Side-chain swaps in a minibinder against a RidA family protein

The target is a RidA family protein: MSINRRRQIMAEATYMNPSGIADPSPSGFTAVVKAGNTVYIAGMVAQDENGNVVGAGDAEAQTRQIWHNIGVAVAAAGGSLADIVKTTTYVTGIEHGAAVRKVRGELFPSNPPTSTLLVVSELANPAYVVEIESIAVVG

The starting binder, and first baseline: SIAAEMERELAEAERLYRQAEGEGERLSRSLEGAFAFLRIQYEILRQSERSDDESARRLRATTARDMRRTLREFLRALRELRRERRRRRRR

This is the structural model for those sequences.
Amino acid sequence: MSINRRRQIMAEATYMNPSGIADPSPSGFTAVVKAGNTVYIAGMVAQDENGNVVGAGDAEAQTRQIWHNIGVAVAAAGGSLADIVKTTTYVTGIEHGAAVRKVRGELFPSNPPTSTLLVVSELANPAYVVEIESIAVVG
Amino acid sequence: SIAAEMERELAEAERLYRQAEGEGERLSRSLEGAFAFLRIQYEILRQSERSDDESARRLRATTARDMRRTLREFLRALRELRRERRRRRRR
């Protein structure tokens, strides 16, 4: 394979805003970008596909909705939750960490993704107490 | 109702999952992930039943649509697992 084909492959990243999750295009970003076998998934908060808050202030309910949103996102790229390899989680208080760990344990009985958890002072909307960004490797 | 339909679908998926578990020592990563995803989606649907406003009704409908997609992924992963097990047994 020539070096030009390798550069062409990198230049052809696929940008997706799939149905089933809130459309981020009015906010100026993309929900899912697939580059080669690597899938970059935007930070997800607990909103339904119309942008309505689900489980305001409830970390467990929010974490479940977030993983639903990630599952829809990765499916658009041809993968599944089993293909998630890396997560970064932002919470508005350390007390929310238990809910995050609980839901992750339910989803990944084997081969859980890597994990970073950070406490931040605020997310984009105060109704959200959890946000998760992730990376998948498909194929 | 949507909830009753999805409960029946989840129960059938669980039976198939436990059957596959009993037939061998190791499930595929994809099958485990799909089953876990179905359970998460059902919990979202169950929690939305506490309200009957338009937002909750829409959440139930879209979650059920997405569960049906996940069920297809689950069944595909199950067929792949069974195909692999048949290949190994031919030795």
């Amino acid at each position: 394979m020539s070096i030009n084909r390798r550069r062409q492959i990198m230049a052809e990243a696929t940008y997706m805003n799939p149905s089933g999750i809130a459309d981020p295009s009015p906010s100026g970003f993309t929900a899912v970008v697939k580059a080669g076998n690597t899938v970059y998934i935007a930070g997800m908060v607990a909103q339904d596909e119309n942008g309505n808050v689900v489980g305001a202030g409830d970390a467990e309910a929010q974490t479940r909705q977030i993983w639903h949103n990630i599952g829809v996102a990765v499916a658009a790229a041809g993968g599944s939750l089993a293909d998630i390899v890396k997560t970064t989680t932002y919470v508005t208080g350390i007390e929310h960490g238990a809910a995050v760990r609980k839901v992750r344990g339910e989803l990944f009985p084997s081969n859980p993704p890597t994990s970073t958890l950070l406490v931040v002072s605020e997310l984009a909307n105060p109704a959200y107490v959890v946000e998760i960004e992730s990376i998948a490797v498909v194929g | 109702s949507i909830a009753a339909e999805m409960e029946r679908e989840l129960a059938e998926a669980e039976r198939l999952y436990r059957q596959a578990e009993g037939e061998g020592e190791r499930l595929s990563r994809s099958l485990e992930g799909a089953f876990a995803f179905l359970r998460i989606q059902y919990e979202i649907l169950r929690q939305s039943e506490r309200s009957d406003d338009e937002s909750a009704r829409r959440l139930r409908a879209t979650t059920a649509r997405d569960m049906r997609r996940t069920l297809r992924e689950f069944l595909r992963a199950l067929r792949e697992l069974r195909r692999e097990r048949r290949r190994r047994r031919r030795r």

All structures and binding effects here are computed predictions, with nothing measured experimentally.

The first design, R39Q + R69Y, is strongly disfavored by the calculation. In the baseline, Arg39 on the binder's second helix hydrogen-bonds to the backbone of target Glu106, while Arg69 on the third only grazes target Val72. Glutamine may be too short for that bond, but the variant has no reliable placement on the target, and the two swaps cannot be separated.

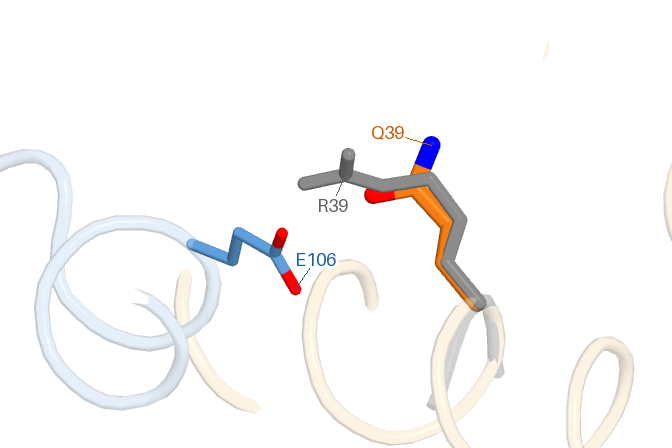
R39Q near target Glu106, overlaid on the earlier pose, with the old side chain gray, the new one orange and target residues blue. These views use one predicted model apiece and draw its polar contacts as dashes; the text follows the consensus of the predictions, so the two can differ.

R65F is also heavily disfavored. Binder Arg65, on the third helix, forms a salt bridge with Glu49 in a target loop. Phenylalanine cannot pair with a carboxylate, which may explain why the model finds no convincing pose.

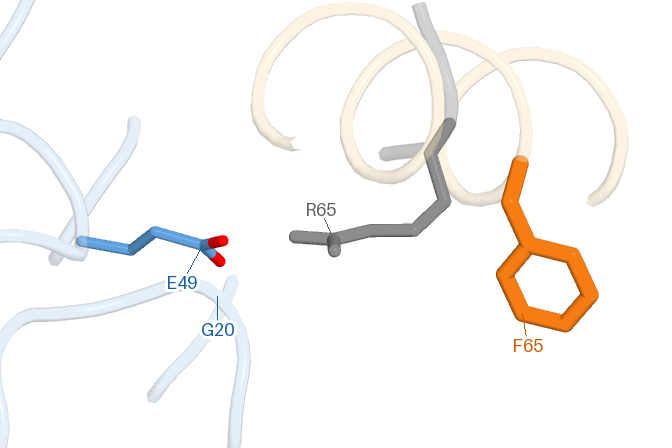
R65F with target Gly20 and Glu49.

The calculation disfavors I44L. Ile44, on the binder's second helix, lies against Arg64, Gln65 and His68 of a target helix. Leucine is the same size but branches farther from the backbone, and the complex becomes uncertain, suggesting that shape matters here.

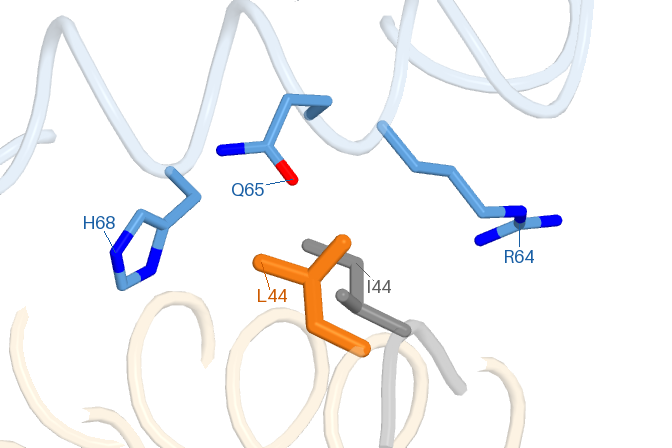
I44L with target Arg64, Gln65 and His68.

E43Q + Q47V + R65H is disfavored by a wide margin. Binder Glu43 and Gln47 only brush target Arg64 and Ala61, respectively, whereas Arg65 holds the salt bridge to target Glu49. Short, mostly neutral histidine is a plausible culprit, though these swaps come together and yield no dependable pose.

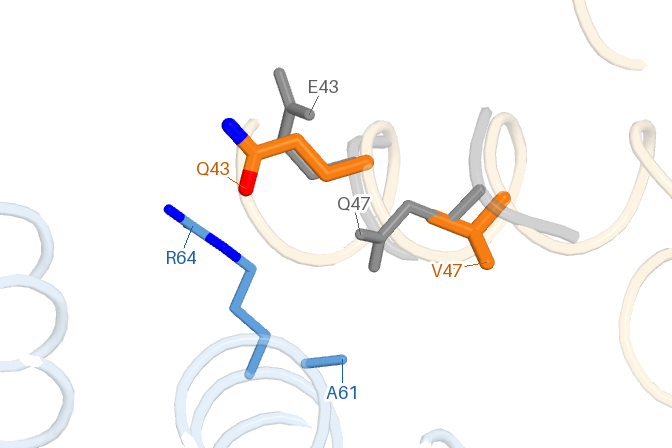
E43Q and Q47V overlaid on the earlier pose, near target Ala61 and Arg64.

For F37Y + E43K + Q47E, the calculation is strongly unfavorable. Phe37, on the binder's second helix, rests on target His68, Gly71 and Leu81, where an added hydroxyl might be hard to accommodate. The other swaps alter charge at lightly touching positions, and without a trustworthy pose the cause stays open.

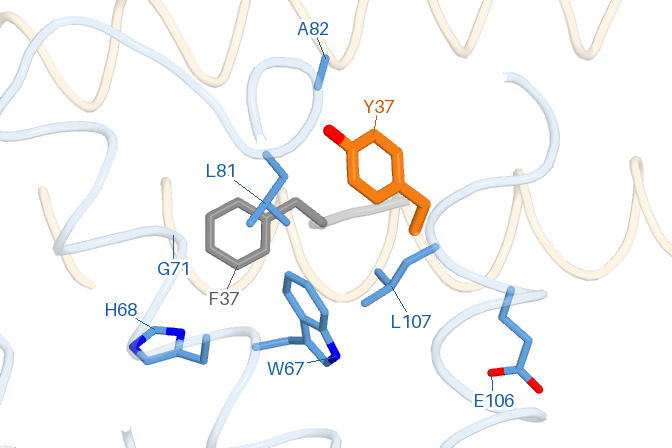
F37Y with target His68, Gly71 and Leu81.

I40Y is sharply disfavored. Binder Ile40 sits against target Arg64 and Leu107. The much larger tyrosine ring probably does not fit between them, although the placement is too uncertain to show this.

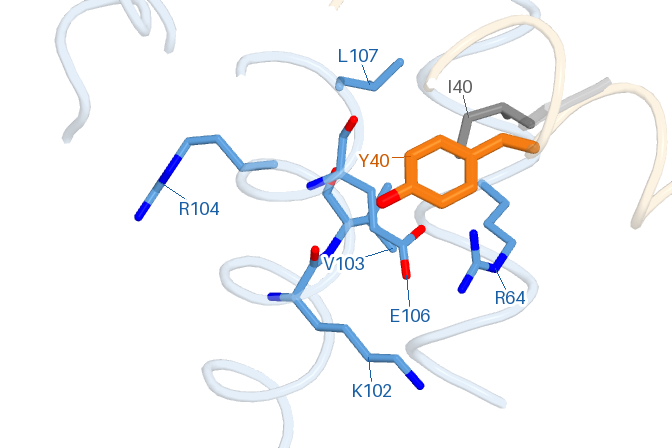
I40Y overlaid on the earlier pose, near target Arg64 and Leu107.

The calculation strongly disfavors R29E + D66I. Binder Arg29 pairs with target Asp83, and binder Asp66 both contacts and hydrogen-bonds to target His68. Glutamate would face a like charge and isoleucine cannot make the hydrogen bond, so either could account for the lack of a settled pose.

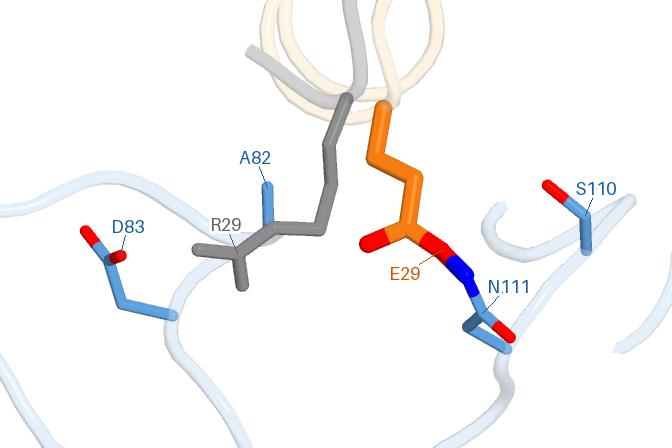
R29E with target Ala82, Asp83, Ser110 and Asn111.

L59N is favored by the calculation and becomes the baseline. On the binder's third helix, Leu59 leans on Val54 in a target loop. Asparagine instead hydrogen-bonds to target Gln65, suggesting that a polar partner is worth more here than the hydrophobic contact.

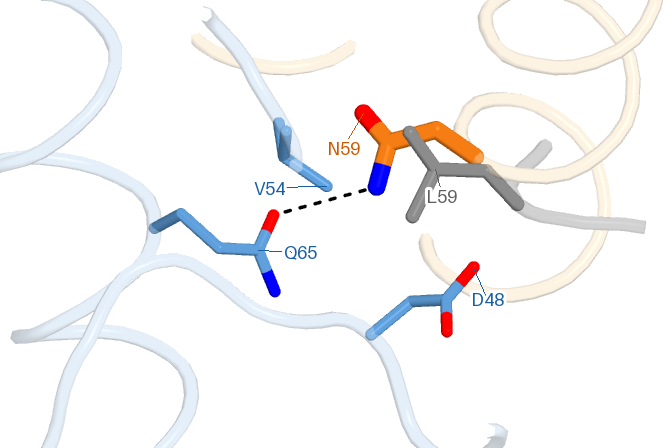
L59N with target Asp48, Val54 and Gln65.

D66V, added to that baseline, is disfavored. The binder loses the hydrogen bond and packing of Asp66 against target His68, and valine only skims target Val72. Binder Asn59, Thr62 and Thr63 gain contacts with target Asp48, Glu49 and His68, respectively, but these apparently do not compensate.

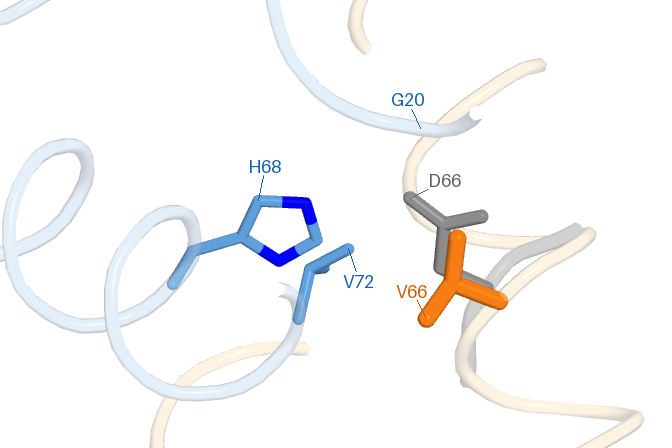
D66V with target Gly20, His68 and Val72.

The calculation favors G33V, which is carried forward. Gly33, on the binder's second helix, hardly reaches the target, whereas valine nestles against target Leu81, Ala82 and Phe108, probably filling a hydrophobic gap. Binder Arg29 trades its salt bridge with target Asp83 for hydrogen bonds to the backbone of target Ser110 and Asn111. Binder Arg39 loses its bond to target Glu106, and binder Phe37 its contact with target Val72.

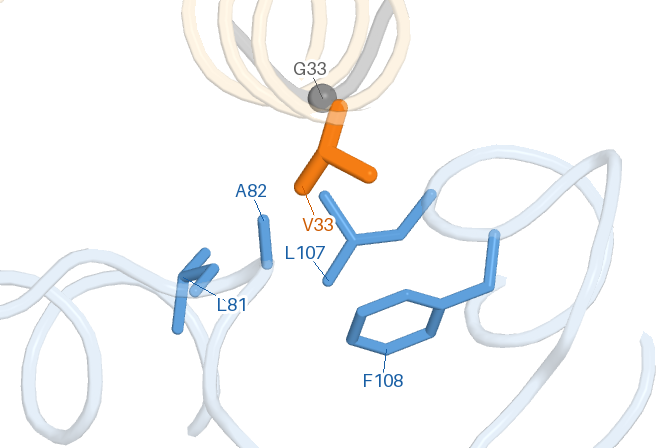
G33V with target Leu81, Ala82 and Phe108, the old binder overlaid on the new pose.

A36E + S55P + R65M comes out heavily disfavored, with no credible pose. Each swap carries a risk. Glutamate puts a charge where binder Ala36 meets target Leu107, proline may distort the third helix where Ser55 touches target Asn52, and methionine removes the salt bridge to target Glu49.

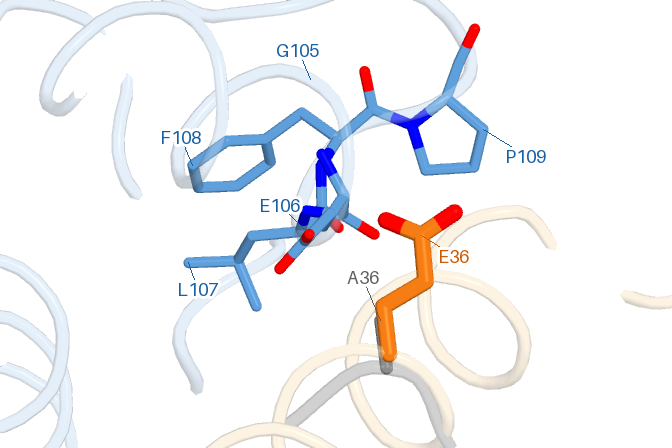
A36E overlaid on the earlier pose, near target Glu106, Leu107 and Phe108.

I40L is strongly disfavored by the calculation. Leucine keeps the hydrophobic character that binder Ile40 presents to target Arg64 and Leu107, yet the binder can no longer be placed reliably. The contacts do not explain so large an effect.

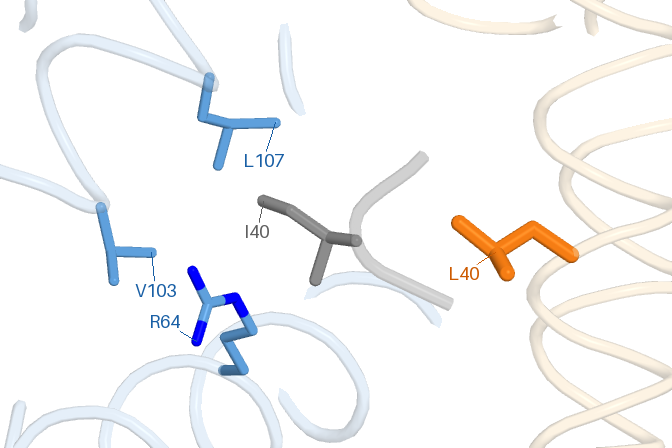
I40L overlaid on the earlier pose, near target Arg64, Val103 and Leu107.

With R46E + D66N, the design is again strongly disfavored. Binder position 46 has no lasting target contact before or after. Asn66 still touches target His68 but lacks the aspartate's hydrogen bond and its contact with target Val72. The binder also loses the Arg65 salt bridge and the packing of Ile44 on target Arg64. These losses may outweigh the gains, which include a salt bridge from binder Glu43 to target Arg64.

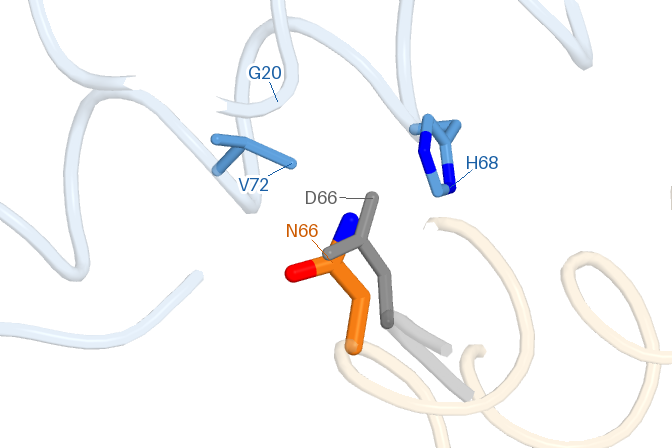
D66N with target Gly20, His68 and Val72.

I40L + E43K is favored and becomes the new baseline. Binder Leu40 keeps the contacts with target Arg64 and Leu107 and adds target His68. Binder Lys43 lies along target Arg64, as the glutamate did, and despite that nearby like charge forms a salt bridge with target Glu106. Binder Gln47 also settles on target Ala61. Since I40L alone is disfavored on the same baseline, lysine makes the difference, perhaps through its salt bridge, though it may need the leucine beside it.

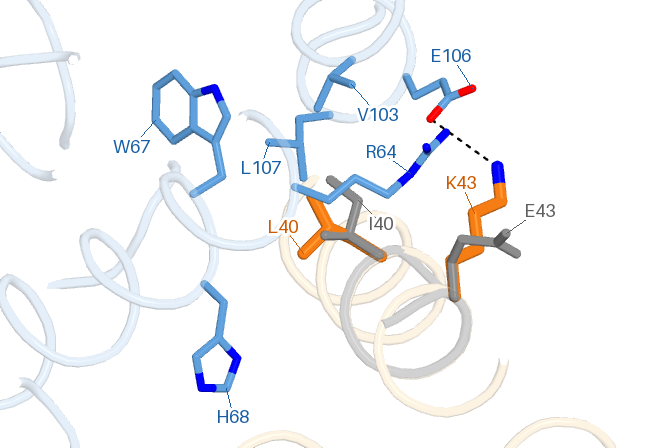
I40L and E43K with target Arg64, His68, Glu106 and Leu107.

The calculation weighs heavily against Q19E + Q47E. Gln19, on the binder's first helix, makes no consistent target contact, while Gln47 touches target Ala61. Both swaps add negative charge, but these sparse contacts do not explain why the pose becomes uncertain.

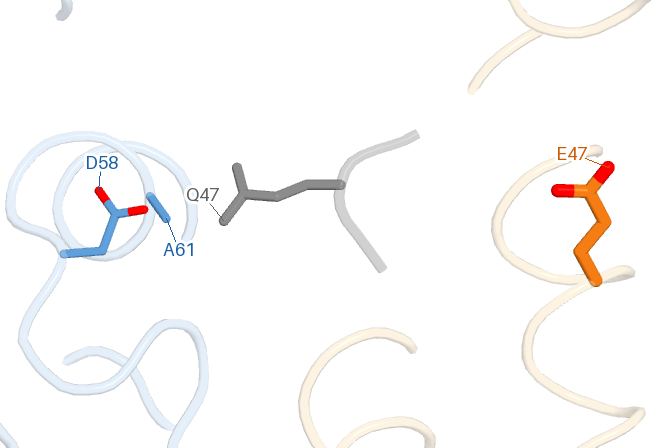
Q47E overlaid on the earlier pose, near target Asp58 and Ala61.

R29H + Q41D is disfavored by a large margin and gives no reliable complex. Binder Arg29 hydrogen-bonds to the backbone of target Ala82, Ser110 and Asn111, and binder Gln41 to target His68. Both replacements are shorter and may fail to reach these partners.

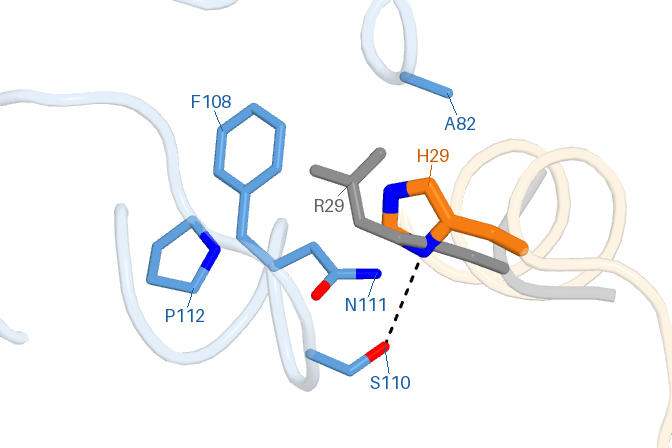
R29H with target Ala82, Ser110 and Asn111.

T62S + T63V + D66V, all on the binder's third helix, is favored by the calculation and joins the baseline. Ser62 keeps the contact with target Glu49 and adds a hydrogen bond, while Val63 rests on target His68 as threonine did. Val66 gives up the hydrogen bond to His68 but now packs against both it and target Val72. Binder Asn59 regains its bond to target Gln65, and binder Gln41 loses some contact with His68. D66V alone is disfavored on an earlier baseline, so its value appears to depend on its surroundings, and no single swap can take the credit.

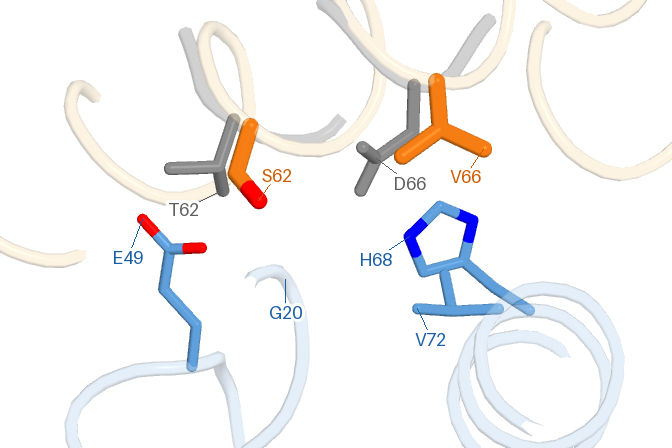
D66V and T62S with target Glu49, His68 and Val72.

Q47E is neither favored nor disfavored, and the baseline stands. Binder Gln47 now only grazes target Ala61 and Arg64, and glutamate makes no persistent contact, so there seems little to gain or lose.

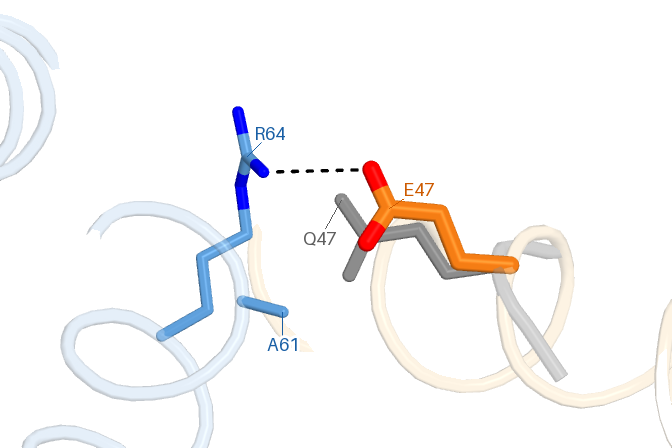
Q47E with target Ala61 and Arg64.

Y42L leaves the calculated outcome essentially unchanged and is not kept. Neither side chain at this position on the binder's second helix holds a contact with the target, which likely explains the indifference.

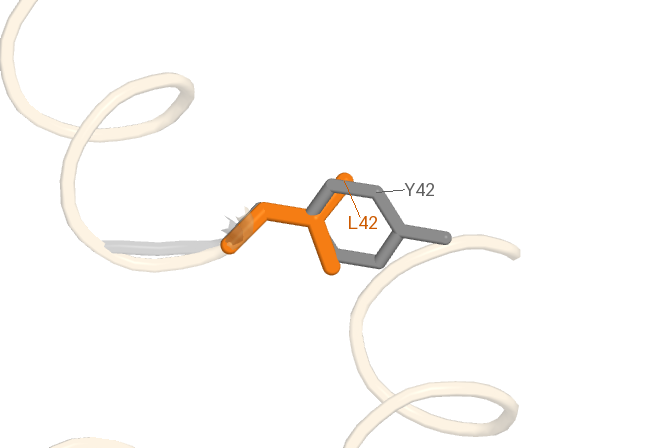
Y42L, with no target residue close enough to draw.

The best design carries G33V + I40L + E43K + L59N + T62S + T63V + D66V. The calculation favors it strongly over the start and models its interface with confidence.

Its sequence is: SIAAEMERELAEAERLYRQAEGEGERLSRSLEVAFAFLRLQYKILRQSERSDDESARRNRASVARVMRRTLREFLRALRELRRERRRRRRR

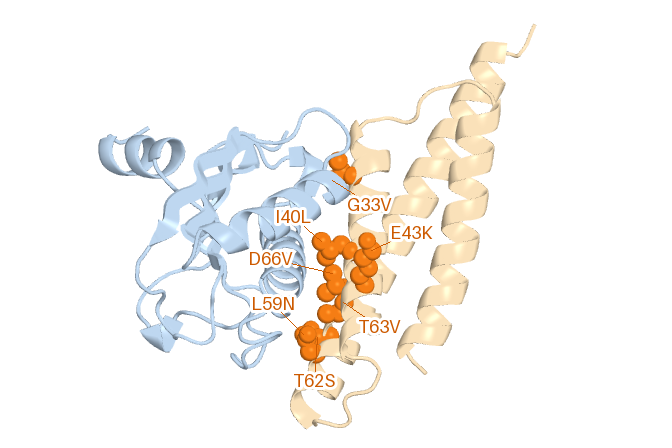
The final complex, with the target pale blue, the binder pale orange and side chains that differ from the start as orange spheres.

Against this target, the predictions favor a closely fitted hydrophobic face on the binder's second helix. Val33 meets target Leu81, Ala82 and Phe108, Ala36 meets target Leu107, and Phe37, Leu40 and Ile44 cover the target helix around Arg64, His68 and Gly71. Leu40 is favored only together with Lys43, which reaches target Glu106. On the binder's third helix, Val63 and Val66 sit against target His68, a pairing favored in the company of Ser62.

Around this core, the predictions favor polar side chains with specific partners: binder Arg29 for the target backbone at Ala82, Ser110 and Asn111, Gln41 for target His68, Asn59 for target Gln65, and Ser62 and Arg65 for target Glu49. They argue against removing the positive charge at binder position 65, placing a bulky ring at 40, using leucine at 44, or replacing Asp66 with valine in isolation. Binder positions 42 and 47 appear to matter little in the final setting.